Editing a nanobody against a bacterial Dabb family protein

The target was a bacterial Dabb family protein with this sequence: MFVHIFAFKWNDGATAAHIAAAKAAVVAFKDTCPGLVDVFIGENVSANSPGYTTSAAMLFTDRAAYDAYVVHPDHQALLGWLVPLIDPLEIDFEA

The starting binder was a nanobody (VHH) of 119 residues: QVKLEESGGGLVQAGRSLRLSCAASEHTFSSYAMGWFRQAPGKERESVAVISRSGSATSYADSVKGRFTISRDNAKKTLYLQMNSLKPEDTAVYYCAAFEAFAPEPSSWGQGTQVTVSS

The predicted pose of the binder on its target:
Amino acid sequence: MFVHIFAFKWNDGATAAHIAAAKAAVVAFKDTCPGLVDVFIGENVSANSPGYTTSAAMLFTDRAAYDAYVVHPDHQALLGWLVPLIDPLEIDFEA
Amino acid sequence: QVKLEESGGGLVQAGRSLRLSCAASEHTFSSYAMGWFRQAPGKERESVAVISRSGSATSYADSVKGRFTISRDNAKKTLYLQMNSLKPEDTAVYYCAAFEAFAPEPSSWGQGTQVTVSS
Repeated sequence: MFVHIFAFKWNDGATAAHIAAAKAAVVAFKDTCPGLVDVFIGENVSANSPGYTTSAAMLFTDRAAYDAYVVHPDHQALLGWLVPLIDPLEIDFEA
Repeated sequence: QVKLEESGGGLVQAGRSLRLSCAASEHTFSSYAMGWFRQAPGKERESVAVISRSGSATSYADSVKGRFTISRDNAKKTLYLQMNSLKPEDTAVYYCAAFEAFAPEPSSWGQGTQVTVSS
């Protein structure tokens, strides 16, 4: 199992619609990415990660499935608009 | 553009349940990720729940987790929101929205349906 965890700080240009669109995109990968076992995305409720208001976990069968996701055209389409709106934090590990 | 129409809103007592429906008019309904949003008086519109094109993955706002369930029937071109254990703070106009694949904002919105939860 390869575990990909991320969280976003949203900059001043982000709207509620952008946040919802990011959540919709992340859940949509369940339909388009082979080897994505499960996906979770929601509000970060931790007091110990100030500003990272959206958080997610994506569970891949292996590293190769994660690598395919990284280069997937749908992932690139998401990043094209998302990256300018966020400061991301990523945590990745083999489980 | 997909055309969306919500129904099922109304006045309901706290602790009871309500089911919203969102009917789509286009054959391409199954190509959209979908969401429910709500807007209470004097507040900004907020996301309630989103669902993938197949229905295989969902995400919920913390305020509704465990109480609300988003679902879809692609054959009927219909999106649903089951709202259990309703609270007065759930009072809002509820909107369905459609997301074109990986787009930065919903491409289509319904007109909304009022949900009022009385204590």

The site lay mostly on two helical stretches of the target. One presented an alanine-rich face (A20, A21, A24, A25, A28), along with V27, F29 and the acidic D31. The other contributed D74, A77, L78 and W81, while strand residues including I41 and E43 completed the site. The nanobody's CDR2 loop met the region around V27, D31 and I41, and its CDR3 loop reached from the alanine face to W81. Numbering is sequential along each chain and follows no antibody scheme.

All structures and outcomes were computed rather than measured, with each effect judged by comparing the scores of predicted interfaces. Every candidate carried one edit to the nanobody and was compared with the parent, meaning the best design up to that point.

The first candidate, F102W in CDR3, ranked lower than the parent. The phenylalanine had rested against the target's A25, A28, F29 and D74, with its backbone hydrogen-bonded to W81. With tryptophan, the nanobody could not be placed reliably. The larger ring may have been too much for the space between the helices.

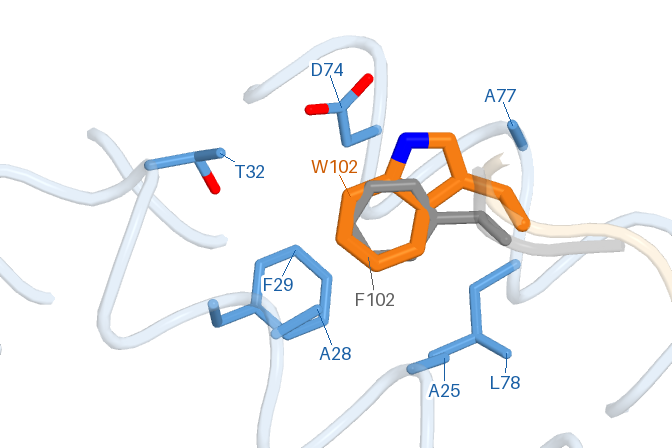
F102W, with the old side chain in gray, the new one in orange, and target residues including A25, A28, F29 and D74 in blue. Throughout, dashed lines are the polar contacts of just the one model drawn; the text goes by what most predictions agree on, which may be fewer bonds.

F102A, at the same position, was superior by the score and became the parent. Alanine gave up the ring's contacts with target A25, A28 and F29, but settled against D74, A77 and L78 and kept the backbone hydrogen bond to W81. A smaller side chain probably let the loop sit more comfortably against that helix, even though the aromatic ring had looked well engaged.

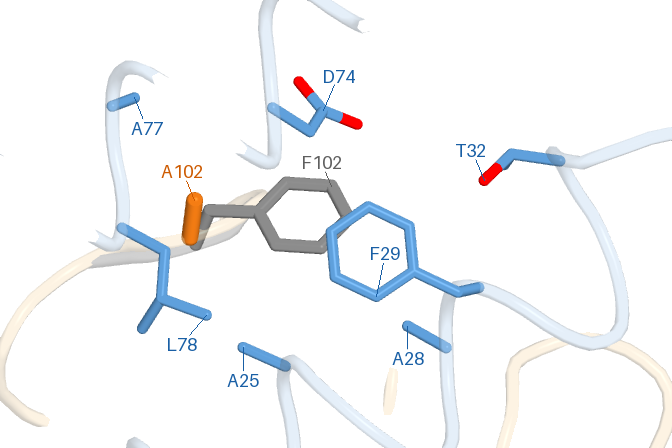
F102A among target A25, A28, F29, D74, A77 and L78.

With S52I in CDR2, predicted affinity was far lower. Serine had touched target V27 and formed a hydrogen bond to D31, whereas the isoleucine candidate had no dependable binding geometry. Isoleucine both removes the hydroxyl and adds branched, nonpolar bulk, and either change could have been costly beside a carboxylate.

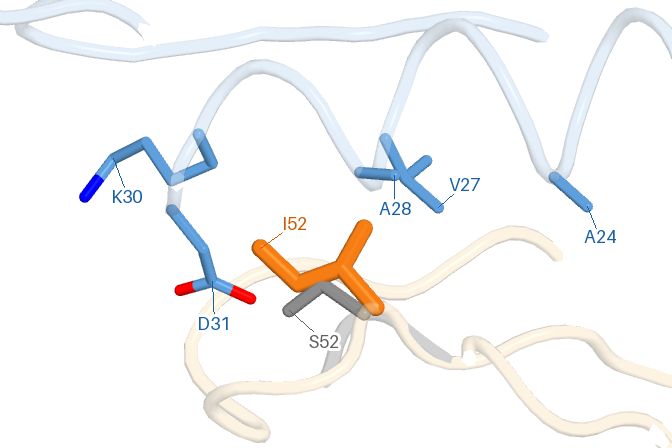
S52I laid onto the parent's pose, near target V27, A28 and D31.

The CDR3 edit E105V also ranked far lower. Both glutamate and valine only grazed target A17 and A21, so the contacts did not explain the drop. A position at the rim of an interface can matter even when it seems to do little.

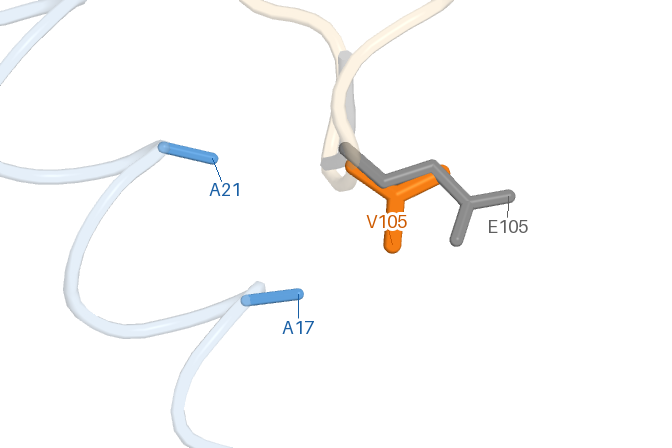
E105V beside target A17 and A21.

A103E, also in CDR3, was inferior by the score. Old and new residues alike made only marginal contact with target A21 and W81, but their neighbors changed. The binder's A102 lost its contacts with target D74, A77 and L78, while the binder's A101 came to rest on D74. An added negative charge on a loop that passed the acidic D74 may have been unfavorable.

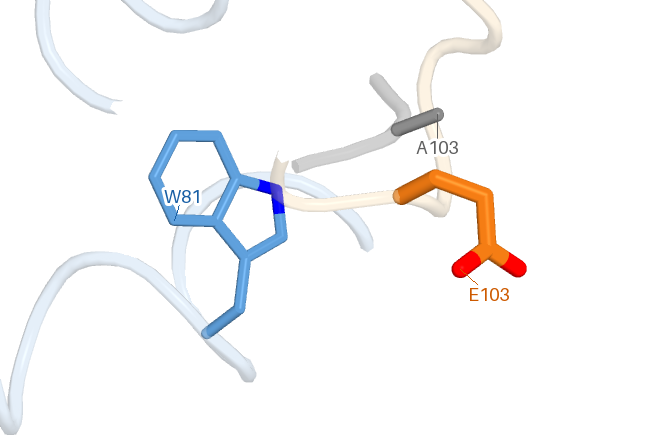
A103E beside target W81.

A102G ranked about level with the parent, so alanine stayed. Glycine kept the backbone hydrogen bond to target W81 and lost the packing against D74, A77 and L78. That packing evidently counted for little in this parent, which suggests that the earlier gain from F102A came mainly from removing the ring.

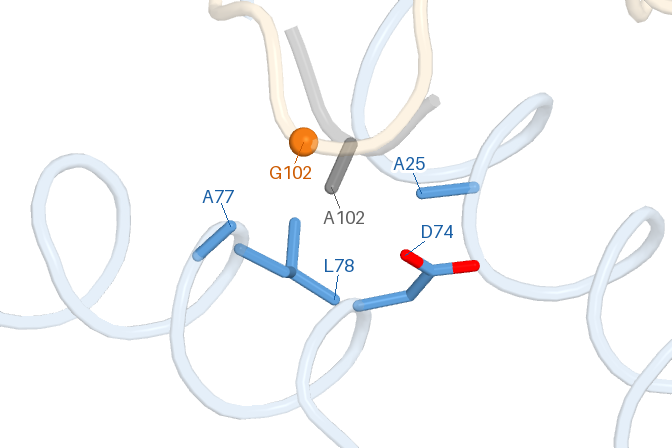
A102G with target A25, D74, A77 and L78.

The candidate carrying S59N in CDR2 was far inferior by the score. Serine had lain against target I41 and hydrogen-bonded to its backbone, and no reliable pose emerged with asparagine. Although asparagine is also polar, it is longer, and a bond to the fixed backbone of a strand probably left little room for a change in reach.

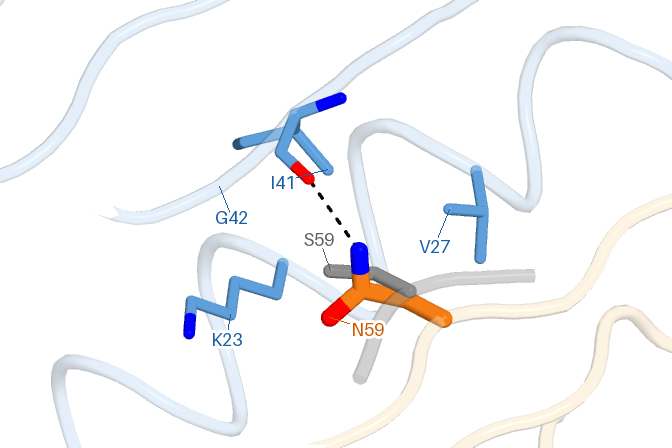
S59N near target K23, V27, I41 and G42.

A103K left predicted affinity essentially unchanged and was not kept. Like alanine, lysine only brushed target A21 and W81, and the binder's A102 again lost its contacts with D74, A77 and L78. Because glutamate had caused the same loss and ranked lower, charge was a likelier explanation for the A103E result than the missing contacts.

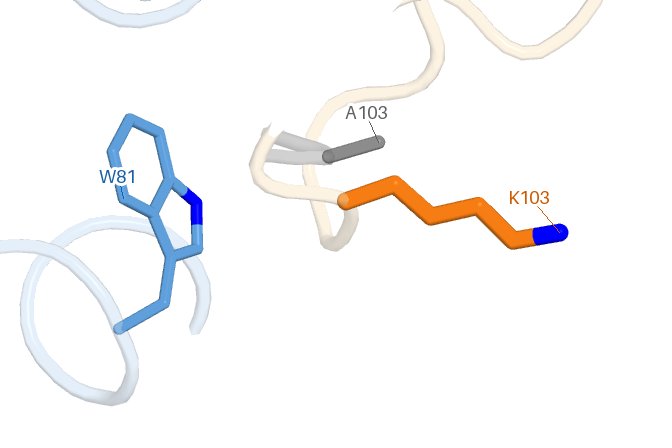
A103K beside target W81.

S54G in CDR2 ranked far lower than the parent. Serine had hydrogen-bonded to target D31 through both its backbone and its side chain, and glycine retained only the backbone bond. The hydroxyl therefore appeared important for holding the carboxylate, although the extra flexibility of glycine may have added to the cost.

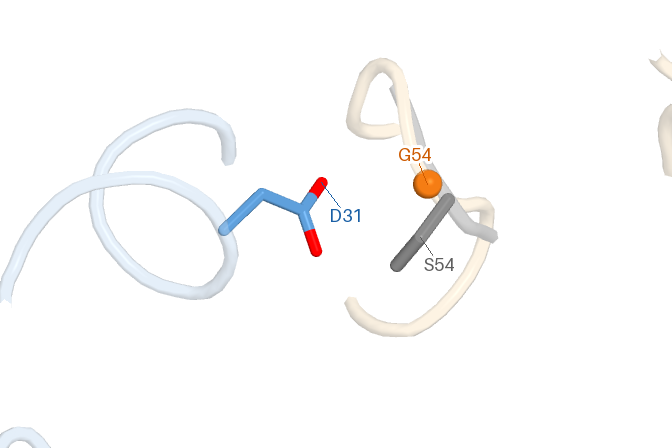
S54G beside target D31.

Predicted affinity was also far lower for F99S in CDR3. The phenylalanine had covered target A20, A21 and A24, and with serine the complex could not be modelled with confidence. Alanines form a low, nonpolar patch on a helix, which a broad ring can cover and a short polar side chain probably could not.

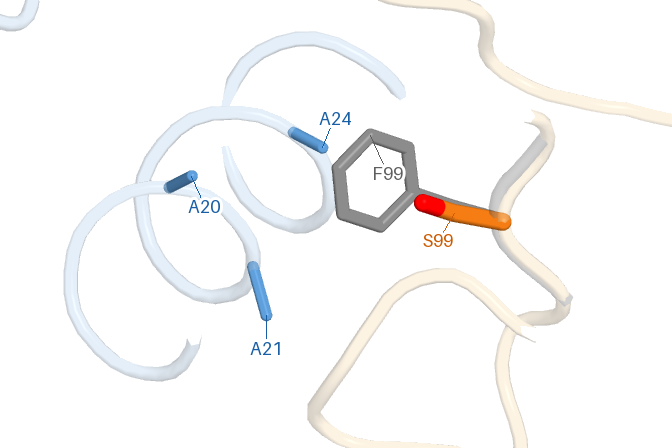
F99S laid onto the parent's pose, with target A20, A21 and A24.

P104L in CDR3 proved far inferior by the score. Proline had leaned on target W81, and leucine kept that contact while also reaching H18. The contacts alone did not account for the result. Proline restricts the backbone, so its value may have lain in holding the shape of the loop, a role that an added contact would not replace.

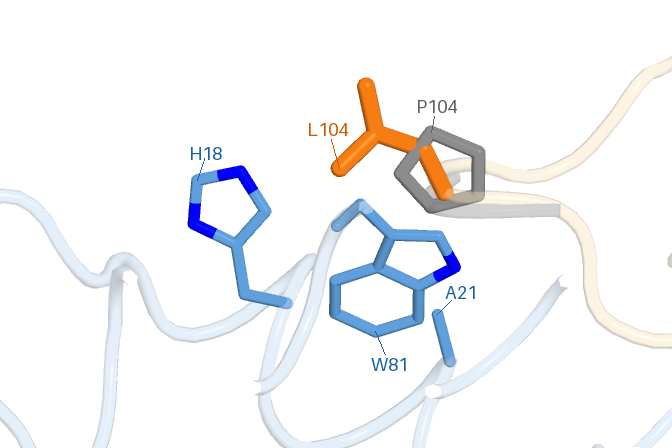
P104L with target H18, A21 and W81.

Back in CDR2, A57I ranked far lower. The alanine methyl had fitted against target V27 and K30, but the isoleucine candidate gave no trustworthy pose. Nonpolar bulk might seem suited to a neighboring valine, yet the loop probably lay too close to the helix to accept it.

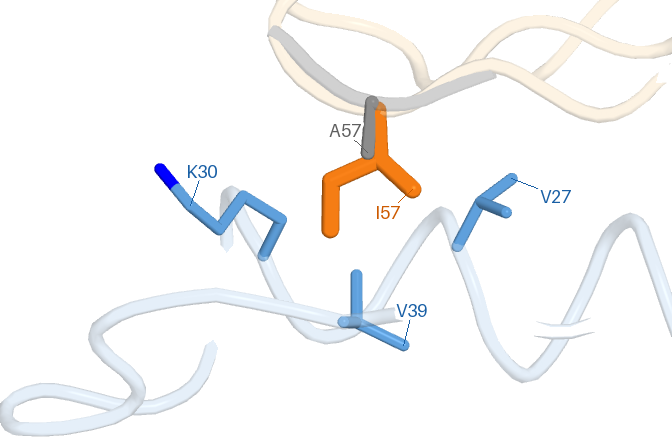
A57I laid onto the parent's pose, near target V27, K30 and V39.

E105S scored about the same as the parent, which was retained. Serine skimmed target A17 and A21 just as glutamate had. Set beside E105V, this suggested that the negative charge was dispensable, and that valine had suffered from being nonpolar or from branching close to the backbone.

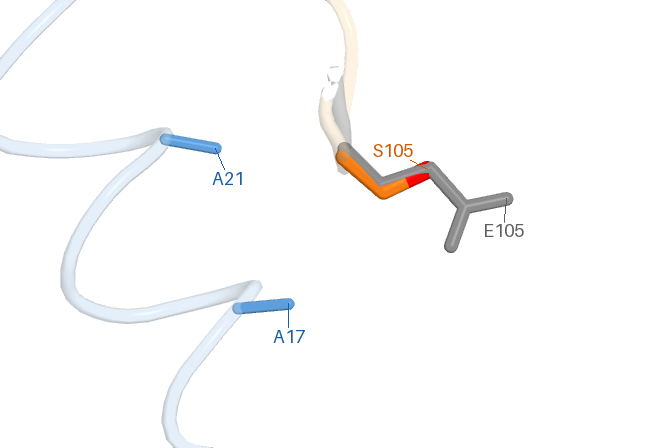
E105S beside target A17 and A21.

A101I in CDR3 ranked higher and was carried forward with F102A. Alanine had scarcely reached target D74, whereas isoleucine lay against A25, F29 and D74. The binder's backbone at positions 101 and 103 also gained hydrogen bonds to target W81, while its A102 lost the packing against D74, A77 and L78. Isoleucine seemed to fill much of the space between the helices that F102 had once occupied, perhaps from a better angle.

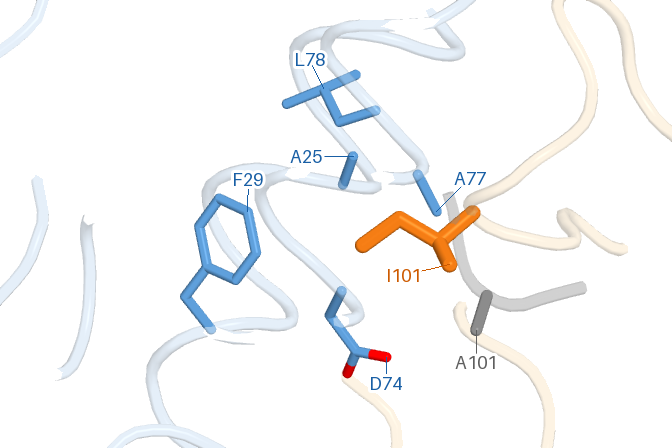
A101I among target A25, F29, D74, A77 and L78.

On this new parent, F99G was far inferior by the score. Removing the side chain took away the cover over target A20, A21 and A24, and the nanobody's placement became uncertain. Together with F99S, this pointed to the ring as an anchor on the alanine face.

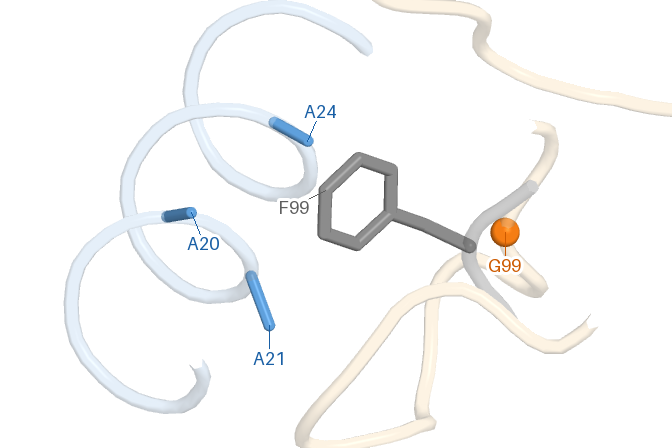
F99G with target A20, A21 and A24.

A33I in CDR1 gave higher predicted affinity and joined the parent. Alanine had been almost out of reach of target A24 and A28, and isoleucine made firm contact with both, apparently closing a nonpolar gap. Elsewhere, the binder's V50 gained contact with target V27, and its I101 traded F29 for A28 and A77. The hydrogen bonds from binder S52 to target D31 and from the binder's A103 backbone to target W81 were lost, so the better packing seemed to outweigh them.

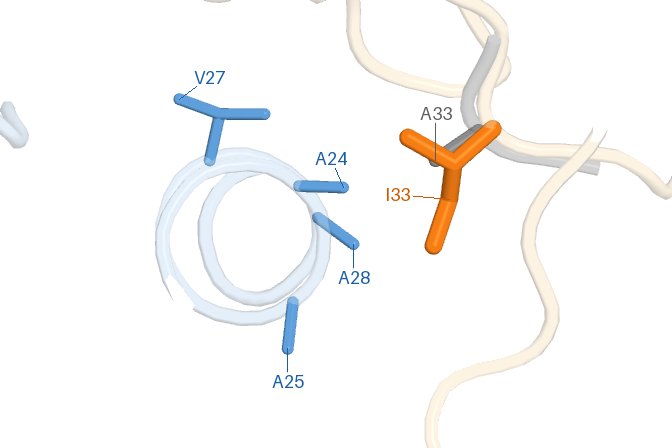
A33I facing target A24, A25, V27 and A28.

E105D ranked far lower. In this parent, glutamate had lightly touched target A17, H18 and A21, and the shorter aspartate grazed only A17. The binder's S52 regained its hydrogen bond to target D31, while its framework residue D62 lost a backbone bond to target E43. These distant changes hinted at a shifted pose but did not clearly explain so large a drop. Preserving the charge was not enough.

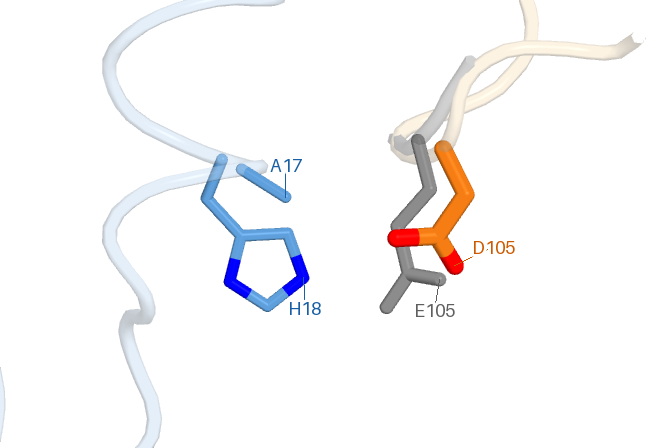
E105D beside target A17 and H18.

A102G, now tried on the parent containing I33 and I101, was inferior by the score. Alanine and glycine both made only faint contact with target A77 and W81, but with glycine the binder's I101 lost its packing against target A25, A28 and A77. Alanine may have steadied the backbone that positioned the isoleucine. An edit that had been neutral in one parent thus carried a cost in another.

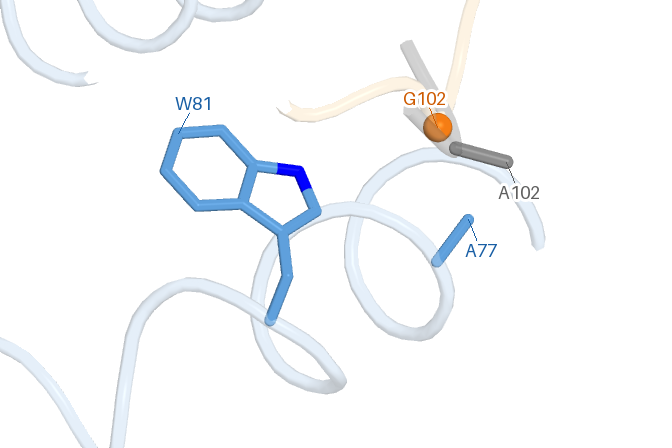
A102G beside target A77 and W81.

With I33G, predicted affinity was far lower. Glycine made no lasting contact with the target, where isoleucine had covered A24 and A28. The binder's V50 lost target V27 and its I101 lost A28 and A77, although the hydrogen bond from binder S52 to target D31 returned. This reversed much of the change seen with A33I and supported the idea that bulk at position 33 helped seat the neighboring loops.

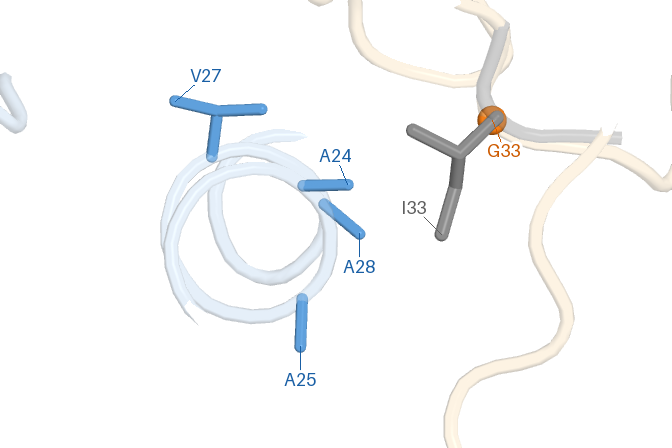
I33G facing target A24, A25, V27 and A28.

The best design combined A33I, A101I and F102A. It ranked far higher than the starting nanobody, and its interface was predicted with confidence.

Its sequence was: QVKLEESGGGLVQAGRSLRLSCAASEHTFSSYIMGWFRQAPGKERESVAVISRSGSATSYADSVKGRFTISRDNAKKTLYLQMNSLKPEDTAVYYCAAFEIAAPEPSSWGQGTQVTVSS

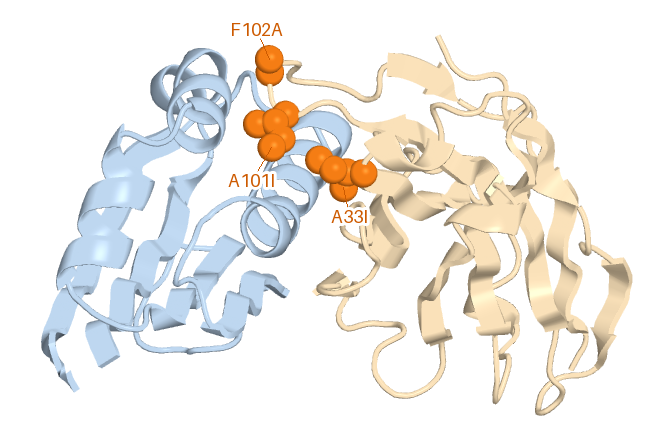
The whole final complex, with the target in pale blue, the binder in pale orange, and the side chains changed by A33I, A101I and F102A as orange spheres.

Against this target, the predictions favored well-placed nonpolar side chains over the helices. The binder's F99 covered target A20, A21 and A24, its I33 covered A24 and A28, and its I101 bridged from A25 and A28 to D74, A77 and L78, with a backbone hydrogen bond to W81. Around the binder's I101, the favored residues were alanine at 102, small but less flexible than glycine, and proline at 104, resting on target W81.

In CDR2, the predictions favored keeping small residues: serine at 52 beside target V27, serine at 54 bonded to D31, alanine at 57 against V27 and K30, and serine at 59 bonded to the backbone of I41. The binder's F37, V50, R53, S56 and D62 also took part in the interface, but were never edited.

The changes to avoid, by these predictions, were larger side chains at binder positions 52, 57 and 59, aromatic rings at 102, loss of the hydroxyl at 54, leucine at 104, and very small residues at 33 or 99. At the rim, position 103 tolerated lysine but not glutamate, and position 105 tolerated serine but not valine or aspartate, so even lightly engaged positions could not be changed freely.